Engineer: The target is the twitching motility protein PilT from Salinisphaera: MIIVDTNVIVAGLITHNPAAPTARLLDAVVSGQVRPLLSAALLDEYRAALLRPKIRKLHGLGEAQIDELLARIVHHAMWREPAASGSSAPDKGDNHLWDMLYAEPAATLVTGDLRLLDTPPFEARVVRVQDYDPDPH

The starting nanobody is: EVQLVESGGGVVQPGGSLRLSCAASGSTFSEKYPAWYRQAPGKQRELVALIKPSGSTDSADSVKGRFTISRVNAKDTVYLQMNSLRPEDTALYYCYMLNIGTGRIEHYWGQGTLVTVSS

In silico complex, binder last:
Amino acid sequence: MIIVDTNVIVAGLITHNPAAPTARLLDAVVSGQVRPLLSAALLDEYRAALLRPKIRKLHGLGEAQIDELLARIVHHAMWREPAASGSSAPDKGDNHLWDMLYAEPAATLVTGDLRLLDTPPFEARVVRVQDYDPDPH
Amino acid sequence: EVQLVESGGGVVQPGGSLRLSCAASGSTFSEKYPAWYRQAPGKQRELVALIKPSGSTDSADSVKGRFTISRVNAKDTVYLQMNSLRPEDTALYYCYMLNIGTGRIEHYWGQGTLVTVSS
Repeated sequence: MIIVDTNVIVAGLITHNPAAPTARLLDAVVSGQVRPLLSAALLDEYRAALLRPKIRKLHGLGEAQIDELLARIVHHAMWREPAASGSSAPDKGDNHLWDMLYAEPAATLVTGDLRLLDTPPFEARVVRVQDYDPDPH
Repeated sequence: EVQLVESGGGVVQPGGSLRLSCAASGSTFSEKYPAWYRQAPGKQRELVALIKPSGSTDSADSVKGRFTISRVNAKDTVYLQMNSLRPEDTALYYCYMLNIGTGRIEHYWGQGTLVTVSS
């Protein structure tokens, strides 16, 4: 089970290198080859980040195209709404990711945020995209 | 205006069954993601089950095998069949609909229907 942080989705969409680990993970998640955990909070965060003017300039997609991309992700995702864990992430805006990890302890959070990588809650698996192995078999 | 109206809540003994209904007006459930959530007194709202346009479902582990979400698109109605009810299933049950529409993501909530499981 995998949780894909917003910065990974953004990086995967804006990169010019289709072989980049972020681009390959985004393609896998959109196609359903990888089925991520997703919540309302994370979905709303994806949309907000992808539609920031600076980010839109980089990927060149409109709102309708972004909403179609997100609909493909939701279609394949495993939907979860974790209870608040009482644990605080390094940034309060990421508390919902900690809540998800507490609700799904077997999940792996894939992120480019060094603060999350350095301070995982309990024994949670928090890794960079290049270190993620979706299925060793 | 989109409205979701739940019905079918009530009082039932442990081991009993109930079927909740959610009717949509101002929208349809076709190509959308209806779900049931619940909130017990003093607890946070939690997902019970969600159904996708494909018919595949996600359910909370606590209700798996006992509760079944379904829909009849021709009636714009979503159901939650609740079997083998337990006291811990006592909660206010909410209908929810996620729509990823053109130009926005939409979240709609019903007002809730109360389910009480007690002897």

All structures and binding effects here are computed predictions, not experimental findings.

What happens when the nanobody takes Y33E in CDR1 and G103S in CDR3?

Analyst: The pair is predicted to impair binding, so the starting sequence remains the current lead. Tyr33 originally rests against the target's Val74, and the Gly103 backbone hydrogen-bonds to the target's Arg47 and Asp67. The new design cannot be placed reliably. Glutamate may suit a hydrophobic neighbour poorly, or serine may restrict the loop.

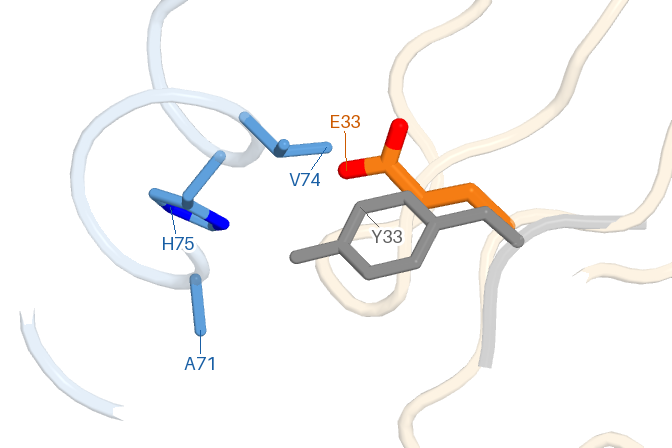
Y33E overlaid on the earlier pose, with the old side chain gray, the new one orange, and target residues Ala71, Val74 and His75 blue. Each close-up shows one of several predicted models, with close polar atoms joined by dashes; the discussion ignores those that don't recur across predictions.

Engineer: What about Y33F alone?

Analyst: Predicted affinity rises sharply, making this the current lead. Phe33 keeps the contact with the target's Val74 and also reaches its His75, although the binder's Arg104 loses a backbone hydrogen bond to target Asp67. The ring probably fits this helix better without a hydroxyl that needs water or a polar partner.

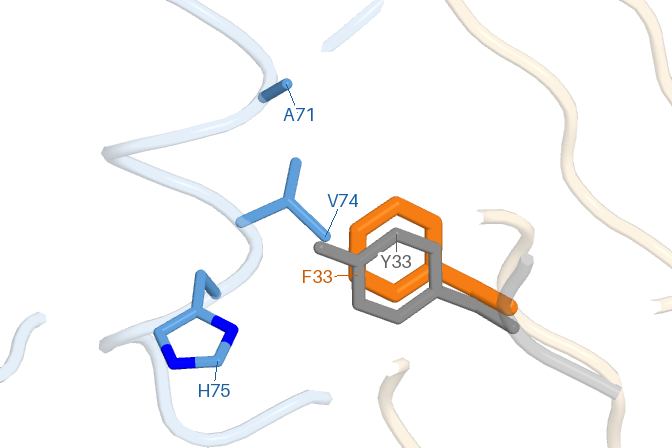
Y33F beside target residues Ala71, Val74 and His75.

Engineer: With Phe33 carried forward, what does D58N in CDR2 do?

Analyst: It is predicted to impair binding greatly and is dropped. Like aspartate, Asn58 hydrogen-bonds to the backbone of the target's Trp79, but it loses contact with the adjacent Met78. The side chains are similar in size, so the missing negative charge may be what matters.

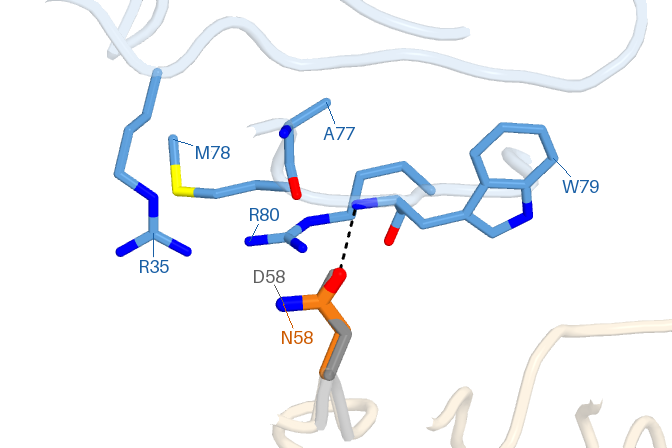
D58N with target residues Arg35, Met78, Trp79 and Arg80.

Engineer: And H107M in CDR3?

Analyst: Predicted affinity falls steeply, so histidine stays. His107 lies against the target's Ala40 and Asp44 and hydrogen-bonds to the latter. Methionine cannot donate that bond, a plausible cause, though its own contacts are uncertain.

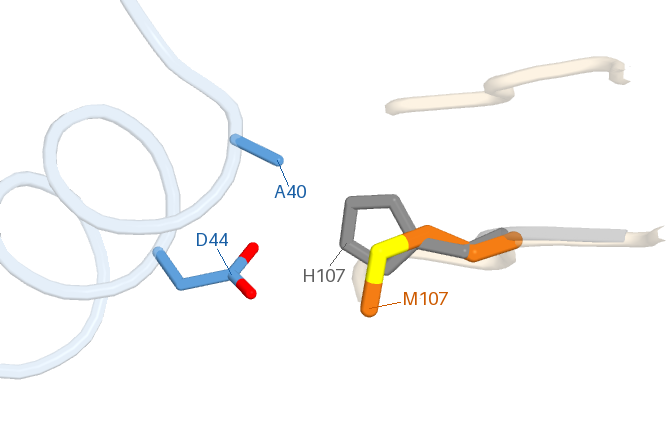
H107M superimposed on the earlier pose, near target Ala40 and Asp44.

Engineer: How do I100Y and I105L fare together in that loop?

Analyst: They bring a large drop in predicted affinity, and neither is kept. In the current lead, Ile100 sits against the target's Asp67, Ala71 and Val74, and Ile105 against its Leu43 and Arg47. No dependable arrangement emerges afterwards. Tyrosine might crowd the helix, but its effect cannot be separated from leucine's.

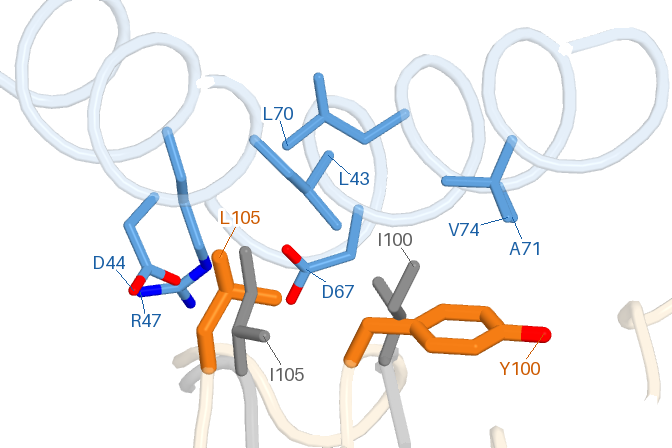
I100Y and I105L among target residues Leu43, Arg47, Asp67, Ala71 and Val74.

Engineer: Suppose a design changes each CDR, with F33V, K52Y and I105R.

Analyst: That is predicted to impair binding severely, and the current lead stands. With the new placement unresolved, only the risks are visible. Valine removes the ring that meets the target's Val74 and His75. Tyrosine replaces a lysine that hydrogen-bonds to the target backbone at His75 and Ala77, despite lying near the target's positive Arg35. Arg105 could also be repelled by the target's Arg47.

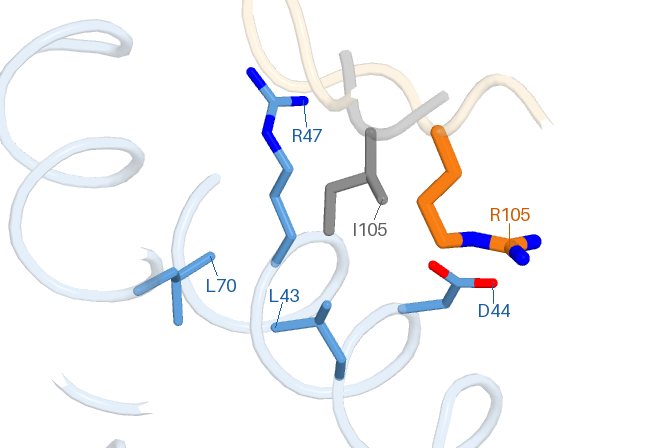
I105R laid onto the earlier pose, with target Leu43, Asp44, Arg47 and Leu70.

Engineer: What does I100V do by itself?

Analyst: Predicted affinity is essentially unchanged, and the current lead keeps Ile100. Valine still meets the target's Asp67 and Ala71, while trading Val74 for Leu70. A slightly smaller branched, nonpolar side chain appears to serve about equally well.

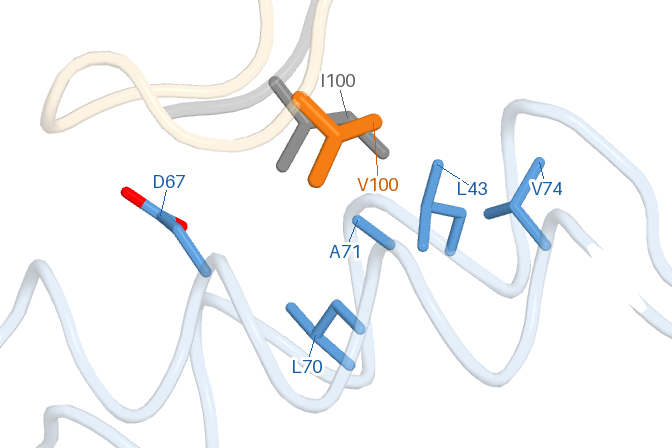
I100V beside target residues Asp67, Leu70, Ala71 and Val74.

Engineer: What about L50V with S54P, both in CDR2?

Analyst: Predicted affinity falls a long way, so both are discarded. Leu50 leans on the target's Trp79, while Ser54 only grazes its His75. The altered complex is too uncertain to read. Valine may be too short to reach the tryptophan, or proline may distort the loop.

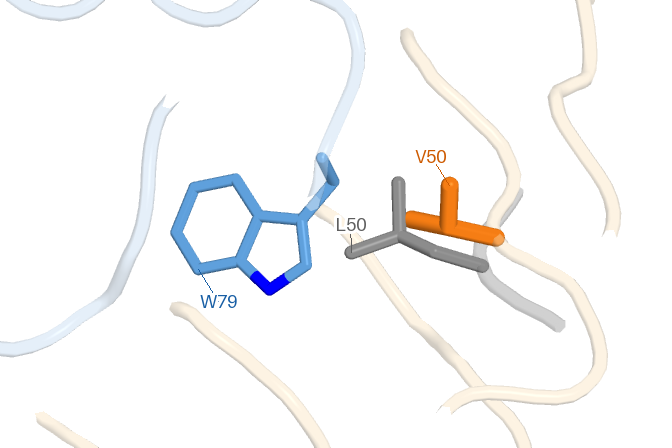
L50V next to the target's Trp79.

Engineer: How about L50F, combined with T102G and I105T in CDR3?

Analyst: This design is predicted to improve binding and becomes the current lead. Phe50 spans the target's Val74 and Trp79, where leucine reaches only Trp79. Gly102, like the threonine it replaces, just brushes target Asp67. Thr105 gives up isoleucine's close fit and only skims the target's Leu43, Asp44 and Arg47. Fuller coverage of the hydrophobic patch could explain the gain, but the credit belongs to the combination.

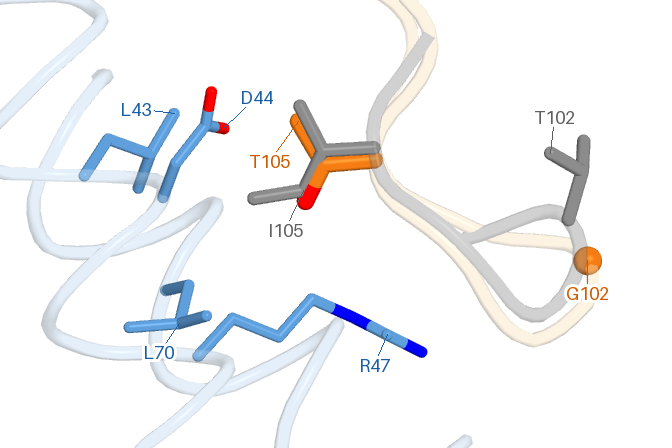
I105T and T102G with target residues Leu43, Asp44, Arg47 and Leu70.

Engineer: On that background, what does H107K do?

Analyst: It is predicted to impair binding strongly and is not adopted. His107 touches and hydrogen-bonds to the target's Asp44, whereas the lysine design has no trustworthy placement. Lysine could in principle pair with aspartate, so this result, alongside methionine's, suggests that the ring's shape and bonding geometry matter.

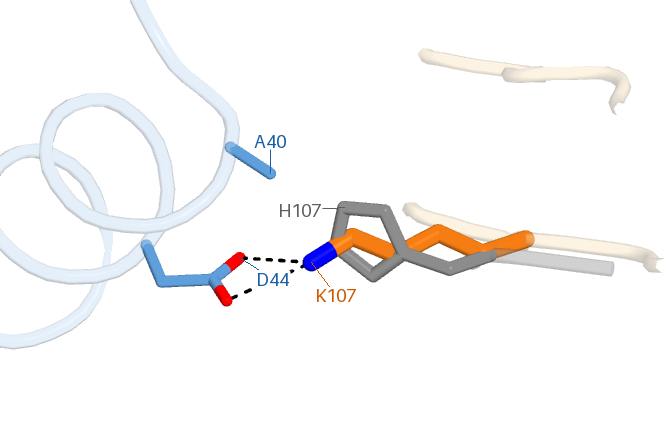
H107K near the target's Ala40 and Asp44.

Engineer: What if S54D accompanies D58N?

Analyst: Predicted affinity holds about level, leaving the current lead in place. Ser54 has no consistent partner, but Asp54 contacts and hydrogen-bonds to the target's His75. Asn58 again keeps the bond to the target's Trp79 backbone and loses Met78. Asp54 may compensate through its new contact or by restoring the loop's negative charge, although the background also differs from that of D58N alone.

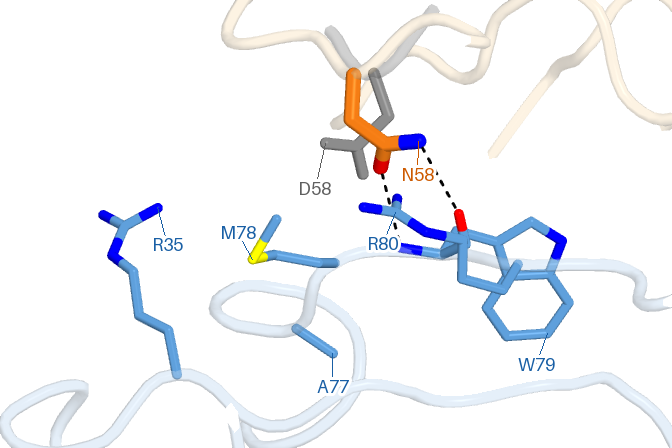
D58N alongside target residues Arg35, Met78, Trp79 and Arg80.

Engineer: And S54D paired with E31H in CDR1?

Analyst: Predicted affinity rises, and both changes enter the current lead. Glu31 makes no lasting contact, whereas His31 hydrogen-bonds to the target's Glu68 and nestles against it and Ala71. Replacing an acid near Glu68 may also ease repulsion. Asp54 rests on target His75, this time without a hydrogen bond.

Elsewhere, the binder's Asp58 gains a salt bridge to target Arg80, and its Gly102 a backbone hydrogen bond to target Asp67. Its Leu98 picks up the target's Val74 as Ile100 lets go. Neither change is isolated, so their shares are unknown.

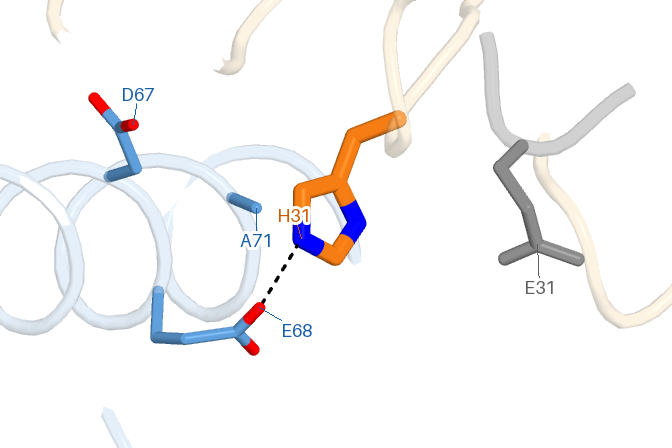
E31H beside target residues Asp67, Glu68 and Ala71.

Engineer: From there, what follows from K32N, F50L and D58N?

Analyst: Predicted affinity falls heavily, and none is retained. Position 32 in CDR1 has no stable target contact as either residue. Leu50 keeps the target's Trp79 but loses Val74. Asn58 touches the target's Met78 and Trp79 and preserves the backbone bond, yet loses the salt bridge to Arg80. The bond from the binder's Gly102 to target Asp67 disappears too.

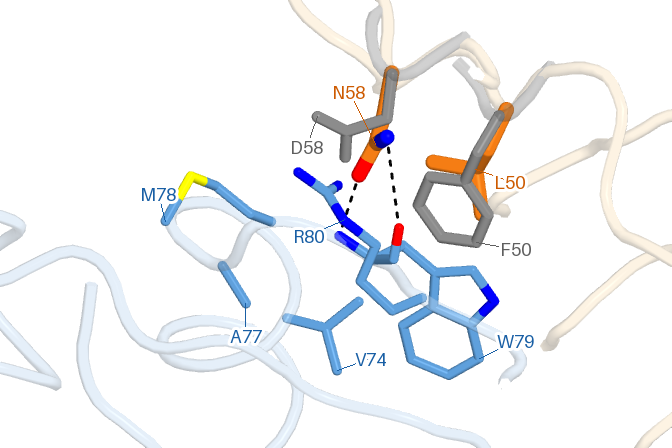
D58N and F50L with target residues Val74, Met78, Trp79 and Arg80.

Engineer: How does a design with F50W, D54S and I100V compare?

Analyst: It is predicted to impair binding substantially, so the current lead is unchanged. Beforehand, Phe50 meets the target's Val74 and Trp79, Asp54 its His75, and Ile100 its Asp67, Leu70 and Ala71. The replacements' contacts cannot be assigned. Since Ser54 and Val100 are tolerated in earlier designs, an oversized Trp50 is a reasonable but unproven suspect.

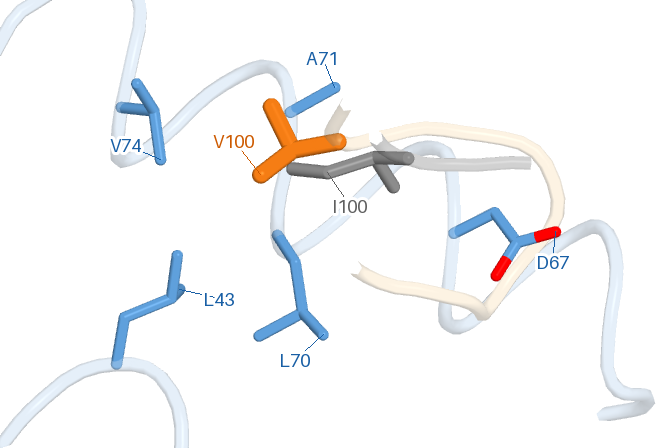
I100V overlaid on the earlier pose, near target Asp67, Leu70, Ala71 and Val74.

Engineer: What about F50L and D58N with Lys32 left alone?

Analyst: Again predicted affinity falls sharply, and the pair is rejected. The binder's Leu50 misses target Val74, Asn58 lacks the bridge to target Arg80, and Gly102 loses its bond to target Asp67. The binder's Arg104 regains a backbone bond to that aspartate, apparently too little to compensate. K32N is therefore unnecessary for a large loss, which probably reflects reduced hydrophobic coverage, lost charge pairing, or both.

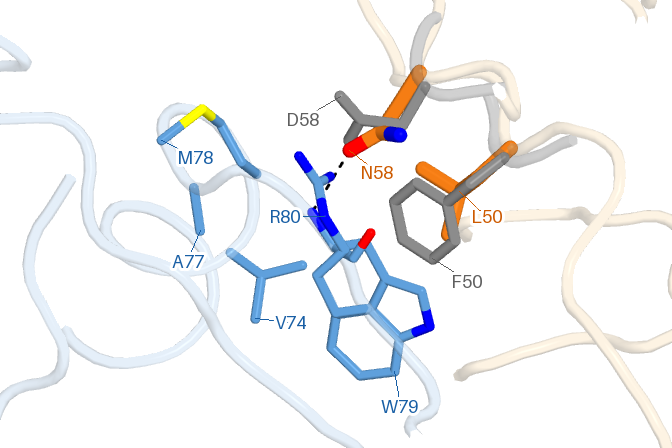
F50L and D58N amid target residues Val74, Ala77, Met78, Trp79 and Arg80.

Engineer: Which design comes out best overall?

Analyst: The one carrying E31H, Y33F, L50F, S54D, T102G and I105T. Its predicted affinity is far above the starting nanobody's, and its interface is modelled with confidence.

Its sequence is: EVQLVESGGGVVQPGGSLRLSCAASGSTFSHKFPAWYRQAPGKQRELVAFIKPDGSTDSADSVKGRFTISRVNAKDTVYLQMNSLRPEDTALYYCYMLNIGGGRTEHYWGQGTLVTVSS

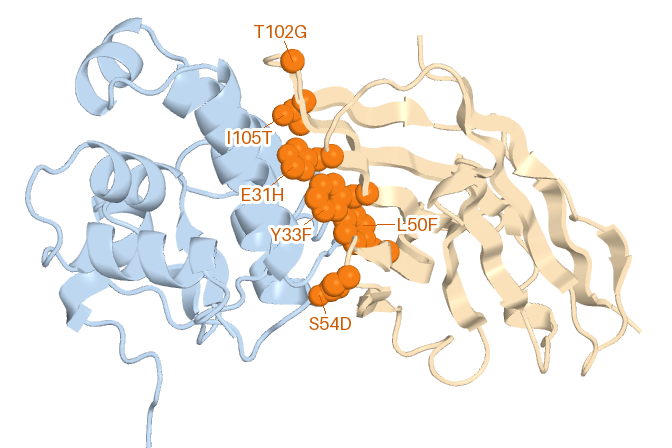
The final complex, with the target pale blue, the binder pale orange, and side chains that differ from the start as orange spheres.

Engineer: What does this target want from a binder?

Analyst: The predictions favor nonpolar coverage of the target's Ala71, Val74 and Trp79. On the binder, phenylalanine at 33 has the clearest support, while phenylalanine at 50 is supported only through combined changes. Leu47 and Leu98 complete the patch, with isoleucine or valine at 100.

Around it, they favor specific polar partners: His107 for the target's Asp44, Asp58 for its Trp79 backbone and Arg80, and, as a pair, His31 and Asp54 for its Glu68 and His75. The binder's Gly102 and Gly103 supply backbone hydrogen bonds. Its Lys52 and framework residues Tyr37 and Gln44 also form hydrogen bonds, though no design isolates their value.

The predictions argue against methionine or lysine at binder position 107, and against neutralizing Asp58 without compensation. More tentatively, because these changes come in groups, they disfavor glutamate or valine at 33, tyrosine at 100, and either shrinking or enlarging Phe50.